The target is the cell fate regulator YlbF (YheA/YmcA/DUF963 family) from Halanaerobium.

Target sequence: MATVMEYAEDLAEAIVDSQEFQDLREKEEKMVEDEDAKTMLDELNAKYQQAQMMQQNGQQMSDEQKQELQVMEQKMKQNDKIAEFYEAQNHFNQLMNSVNQVITQKLQGQEEDAE

Starting minibinder sequence: SKKLKLSAEQLKILLEFYEVLANDEYPAFVQWAVDQTVKMGEQLLEQPDSDENIEKIKLVYNFIKKFQNKELFNSLRVIEVVDKLEKRIEKNSQ

The predicted pose of the binder on its target:
Amino acid sequence: MATVMEYAEDLAEAIVDSQEFQDLREKEEKMVEDEDAKTMLDELNAKYQQAQMMQQNGQQMSDEQKQELQVMEQKMKQNDKIAEFYEAQNHFNQLMNSVNQVITQKLQGQEEDAE
Amino acid sequence: SKKLKLSAEQLKILLEFYEVLANDEYPAFVQWAVDQTVKMGEQLLEQPDSDENIEKIKLVYNFIKKFQNKELFNSLRVIEVVDKLEKRIEKNSQ
């Protein structure tokens, strides 16, 4: 009898074999190979890491710092390779949301049936 | 509806499933799983402090802390939620 974890591994393998995941991998590779996209990624991630360090030291980002990050995020999405990656990510998220809904409906159905 | 309807034990099981999906080889799973767990954290922060609610907050916090730096894109939302969860845990520490 397969364990819950063994079934979870089978499901993960099926998701990896999906068209949505394969498309996502393709767009990710093209994005990280693009020099402009990679530079924007590196700059944004450095800013996030700085914000995480401020948070760990009990500091809060100012509204101006938050707005700067939001502007950088919007600019990054205008890059063609990043935009294509976000589109593929959205399709993959739709698949994952459907899988997650099956699991959570079973868990919530257990609540309804417990009476 | 607004309340997370999973028990702490059910949430633990769900997060174990997310960990299988969020292994280091597949950043897309990490991105999705962290996003889902952040949404759960936000729901839990809107609920009163009960022993079970704090147990759920600890589960969500530990998951997010484990995976937040393995995303392709980090975000301000994740940083802010982690801070709020940590402060709620500290307020209720034993």

Nothing here has been measured: every structure and every effect on binding is a model's prediction.

The first design changes the binder's L to R at position 6, F to W at position 17, L to M at position 72 and S to V at position 75. It is a far poorer predicted binder than the start, which remains the running best. Originally, binder L6 lies against target L107, F17 against target L11 and I103, and L72 against target E28, M31 and F85. Added charge or bulk may disrupt this largely hydrophobic packing, but the model cannot place the variant reliably, so the cause stays open.

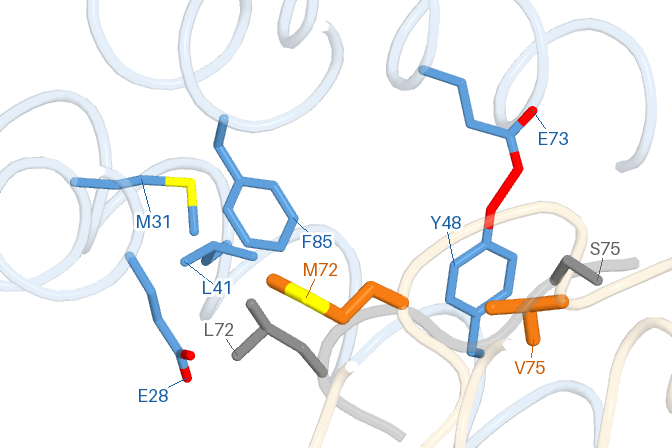
L to M at position 72 and S to V at position 75, overlaid on the earlier pose, with old side chains gray, new ones orange and target E28, M31, L41, Y48, E73 and F85 blue. Dashes in these pictures mark polar contacts in a single prediction; some don't hold up in repeat predictions, and the text doesn't count them.

Replacing L with G at position 14, along with E to P at position 16 and Y to W at position 18, is predicted to impair binding. G14 gives up leucine's packing against target T104, W18 loses tyrosine's hydrogen bond to target N100, and the binder shifts. Position 16 has no lasting contact, but proline and glycine could both destabilize the binder's first helix.

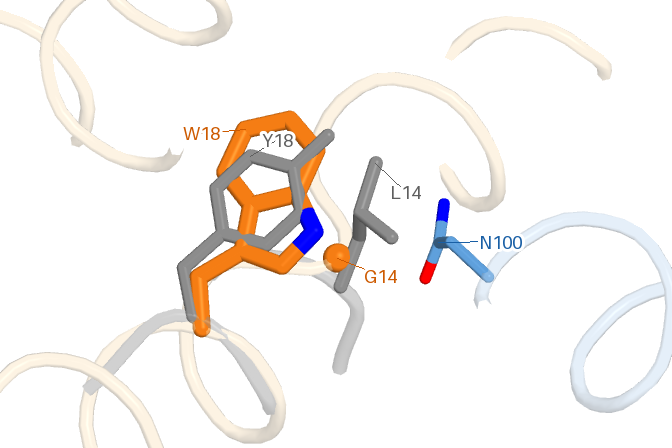
L to G at position 14 and Y to W at position 18 with target N100, the old binder overlaid on the new pose.

Pairing W to F at position 32 with S to I at position 75 gives a predicted loss. W32, in the second helix, spans target N93, M96 and N100 and hydrogen bonds to N97. Phenylalanine, smaller and without a donor, keeps only M96. The loop residue I75 gains packing against target L44 and Y48, apparently too little to compensate.

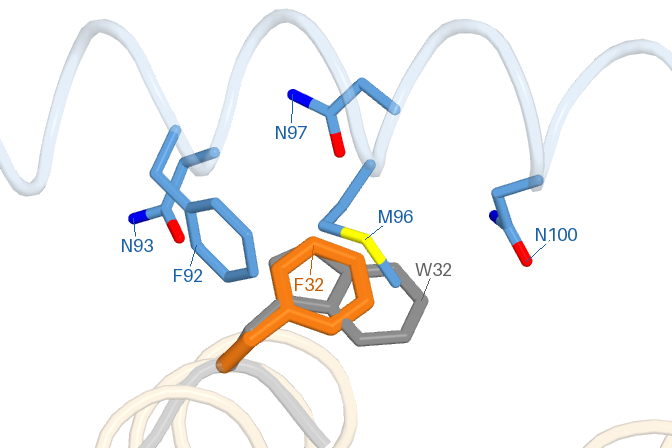
W to F at position 32, with target F92, N93, M96, N97 and N100.

The design with V to A at position 38 and D to A at position 83 is a better predicted binder and becomes the running best. The contacts do not explain it: position 38 has no steady partner, and position 83 rests against target Q55 either way. Both sit in helices, which alanine may stabilize.

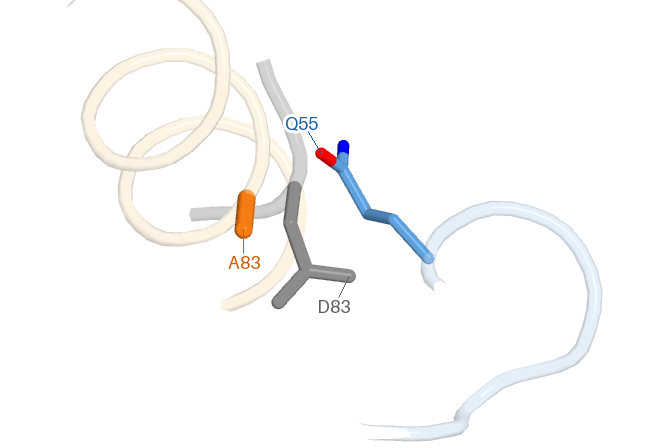
D to A at position 83, beside target Q55.

With F to L at position 29 and S to D at position 75, predicted binding is about the same, and neither is kept. Binder F29 fills a hydrophobic patch of target I15, V16, F21, F92 and M96. Leucine still reaches I15, F92 and M96, which suggests that a ring is dispensable. D75, like the serine, only grazes target Y48.

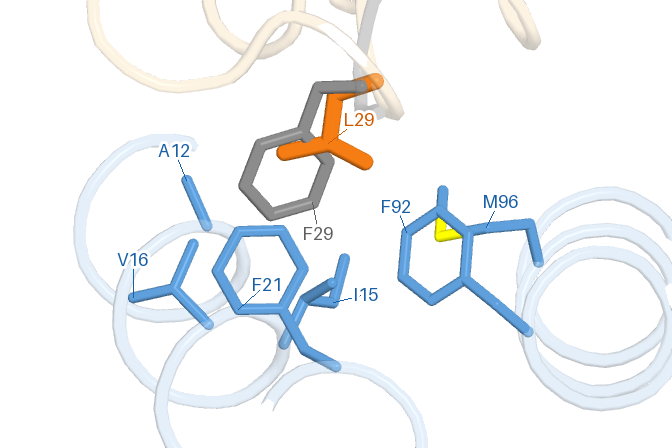
F to L at position 29, with target A12, I15, V16, F21, F92 and M96.

Combining L to Y at position 21 with W to Y at position 32 makes the design less likely to bind, by the model. Y21 still meets target A12. Y32 keeps the hydrogen bond to target N97 but no longer covers N100, and binder F29 loses target I15 and V16. Tryptophan's breadth may matter beyond its hydrogen bond, or the bulkier Y21 may push its neighbors away.

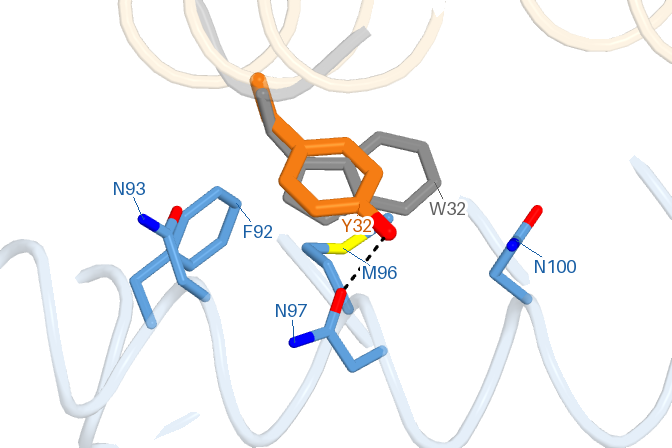
W to Y at position 32, with target F92, N93, M96, N97 and N100.

Next, Q to F at position 10 and F to M at position 29 leave predicted binding essentially unchanged, so the running best stands. F10 cannot make glutamine's hydrogen bond to the backbone of target L107. M29 holds on to target I15, V16 and F92, again suggesting that this patch accepts varied nonpolar shapes.

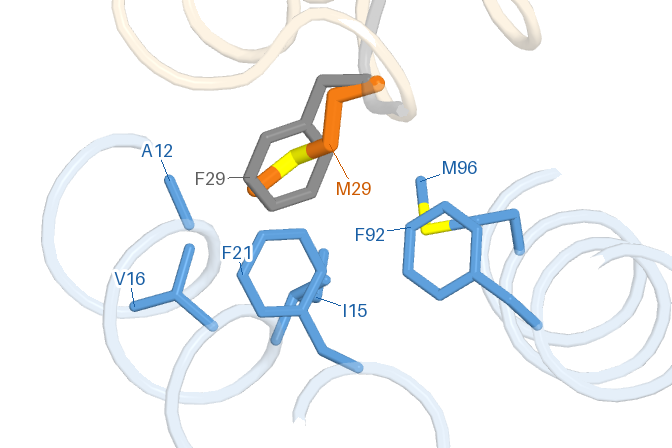
F to M at position 29, with target A12, I15, V16, F21, F92 and M96.

The replacements L to F at position 14, L to F at position 72 and F to L at position 73 bring a large predicted loss. Binder L72 nestles among target E28, M31, L41 and F85, its backbone hydrogen bonded to N45. F72 sustains none of this, perhaps because a rigid ring fits poorly. L73 keeps target L41 and Y86 but loses M31 and F85, while F14 trades target T104 for I103.

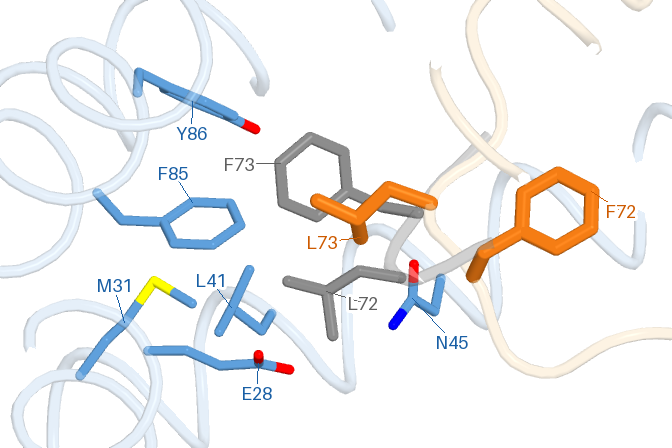
L to F at position 72 and F to L at position 73, with target E28, M31, L41, N45, F85 and Y86.

Another design carries I to V at position 13, A to V at position 28, F to M at position 73 and E to I at position 80. It is a poorer predicted binder. I80 forfeits glutamate's salt bridge to target K66, a plausible cost, and M73 loses target M31. V28 adds target F21 to its contacts, while position 13 still only brushes target L107.

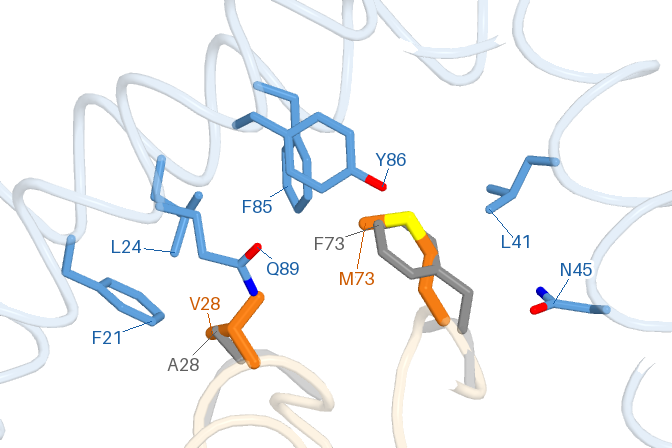
F to M at position 73 and A to V at position 28, with target F21, L24, L41, N45, F85, Y86 and Q89.

Changing Y to E at position 26, W to R at position 32 and E to A at position 86 is predicted to impair binding severely. No dependable arrangement of the complex emerges. In the running best, Y26 covers target F21 and R25, and W32 covers the surface around target M96, whereas E86 hardly reaches target Q55. Exchanging the aromatic rings for charges is the likelier cause.

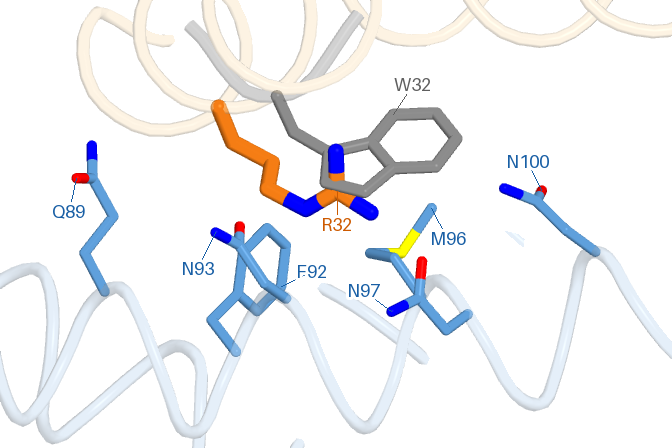
W to R at position 32, with target Q89, F92, N93, M96, N97 and N100.

With L to S at position 21, L to Q at position 72 and K to I at position 87, the design is far less likely to bind, by the model. The small S21 only skims target A12, where leucine packs. Q72 loses all of leucine's contacts, plausibly because an amide suits target M31, L41 and F85 poorly. Position 87 stays at the fringe, near target Q60.

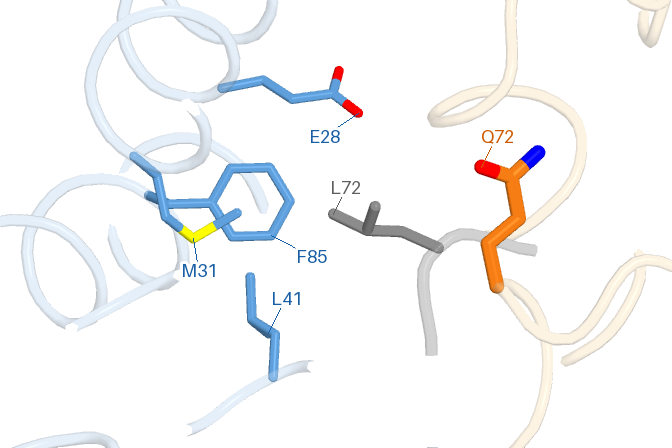
L to Q at position 72, with target E28, M31, L41 and F85.

The next replacements are L to K at position 6, F to Y at position 29, N to F at position 69 and N to Q at position 74, together a predicted loss. Y29 retains only target M96, as though the hydrophobic patch rejects its hydroxyl. F69 touches target Q52 without asparagine's hydrogen bond, K6 loosens from target Q108, and Q74 stays against target Y48.

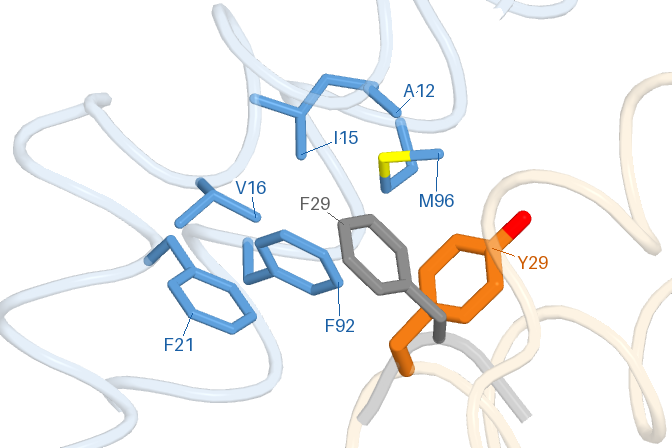
F to Y at position 29, with target A12, I15, V16, F21, F92 and M96.

Changing E to K at position 9, A to V at position 22 and D to R at position 24 is predicted to improve binding, and all three pass into the running best. Where the loop's D24 has no stable partner, R24 forms a salt bridge with target E9 and lies against A12. Binder positions 9 and 22 remain out of contact. A positive charge facing this acidic target helix is the most direct explanation, though it is not tested alone.

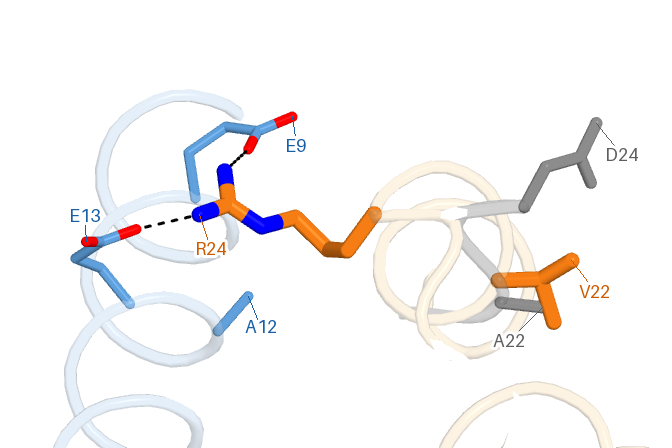
D to R at position 24 and A to V at position 22 with target E9, A12 and E13, the old binder overlaid on the new pose.

A design with R to K at position 24 and Q to D at position 31 is about as likely to bind, by the model, and is not adopted. K24 preserves both the salt bridge to target E9 and the packing against A12, so either long cation seems to serve. Position 31 remains only marginally in touch with target Q89.

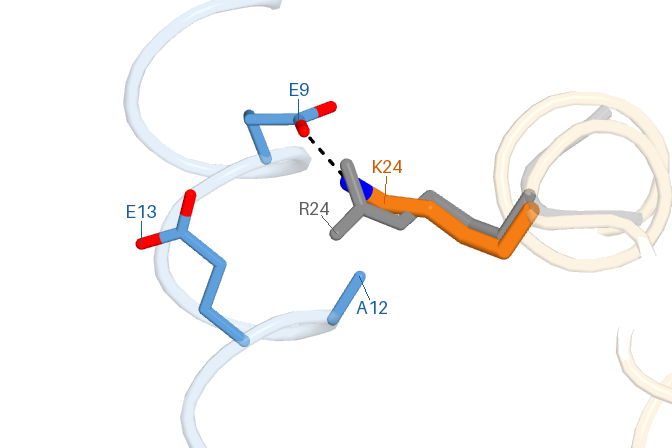
R to K at position 24, with target E9, A12 and E13.

Together, L to F at position 6, L to M at position 14, W to M at position 32 and E to D at position 80 yield a much poorer predicted binder. M32 meets target F92 and M96 but gives up N93, N100 and the hydrogen bond to N97, probably a major cost. F6 and M14 both lose target L107. The shorter D80 keeps the salt bridge to target K66.

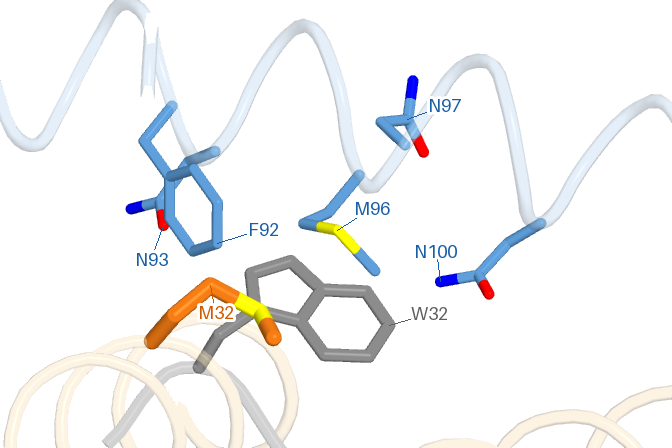
W to M at position 32, with target F92, N93, M96, N97 and N100.

Pairing L to F at position 6 with A to I at position 28 is predicted to impair binding. Both side chains nonetheless touch more of the target: F6 adds T104 and Q108, and I28 adds L24 and Q89. Meanwhile binder Y26 loses target V16 and binder F29 loses target M96, so bulk at position 28 may unseat its neighbors.

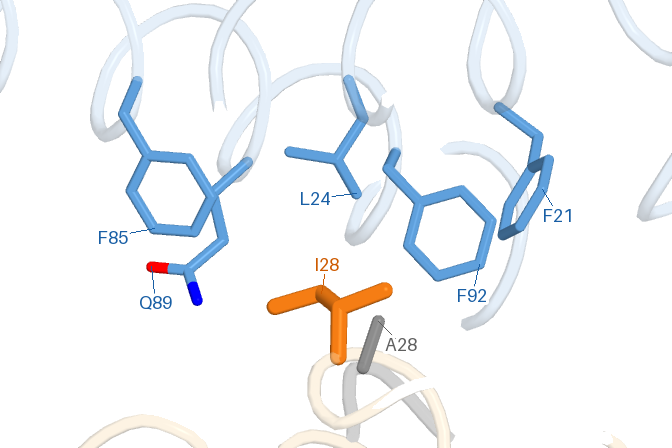
A to I at position 28, with target F21, L24, F85, Q89 and F92.

The combination of R to K at position 24 and N to R at position 74 makes little predicted difference, and the running best is retained. K24 again pairs with target E9. R74 stays against target Y48 and adds a hydrogen bond to Q52, with no evident net benefit.

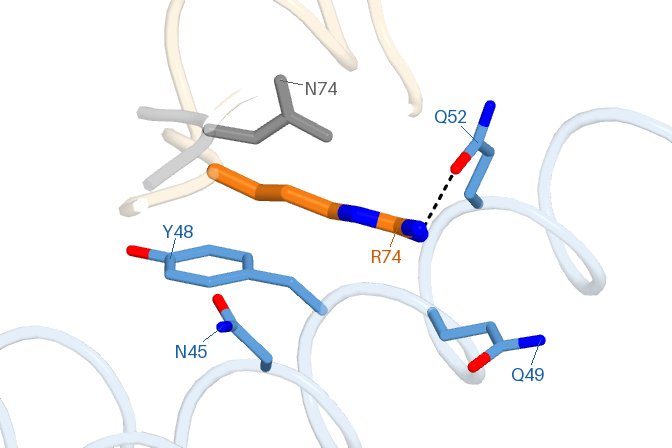
N to R at position 74, with target N45, Y48, Q49 and Q52.

The design with Q to K at position 10, D to N at position 35, F to I at position 73 and N to K at position 74 shows a predicted gain and becomes the running best. K10 keeps the hydrogen bond to target L107's backbone and now packs against that residue too. I73 adds target Y86 to L41 and F85. K74 stays on target Y48 while its backbone gains a hydrogen bond to N45, and position 35 still has no steady contact. A better-seated loop may contribute, but no replacement is isolated.

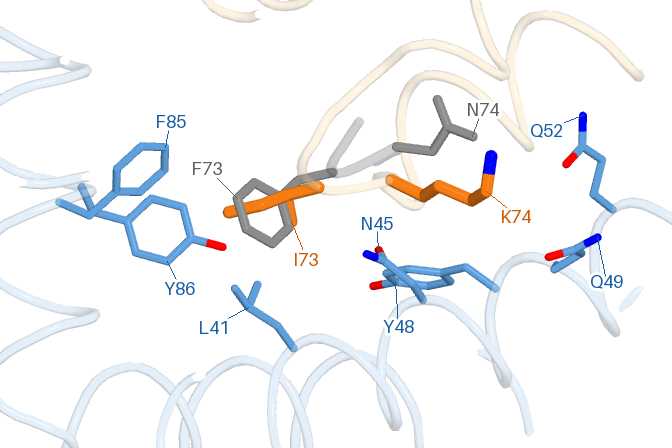
F to I at position 73 and N to K at position 74, with target L41, N45, Y48, Q49, Q52, F85 and Y86.

This last design is the best overall and a far better predicted binder than the start. It carries the new residues K9, K10, V22, R24, N35, A38, I73, K74 and A83.

Final sequence: SKKLKLSAKKLKILLEFYEVLVNREYPAFVQWAVNQTAKMGEQLLEQPDSDENIEKIKLVYNFIKKFQNKELIKSLRVIEVVAKLEKRIEKNSQ

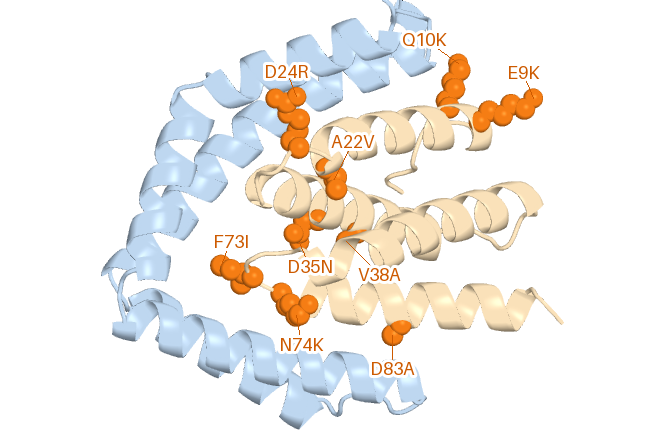
The whole final complex, with the target pale blue, the binder pale orange and side chains that differ from the start as orange spheres.

The predictions favor a binder that holds two regions of this target, although each positional preference is inferred from grouped replacements. In the first, binder L6, L14, F17, Y18, L21 and Y26 supply nonpolar and aromatic packing. Tryptophan is preferred at position 32, across target N93, M96, N97 and N100, and every design that replaces it fares worse. Position 29 suits a hydrophobic F, L or M, position 28 a small alanine, and position 24 an R or K opposite target E9.

In the second region, the model favors leucine at position 72 and a hydrophobic neighbor at 73, isoleucine in the best design, against target L41, F85 and Y86. Position 74 accommodates N, R or K beside target Y48, and an acid at 80 pairs with target K66. The predictions argue against glycine or proline in the first helix, added bulk at 28, a hydroxyl at 29, charges in place of Y26 and W32, and a ring or an amide at 72.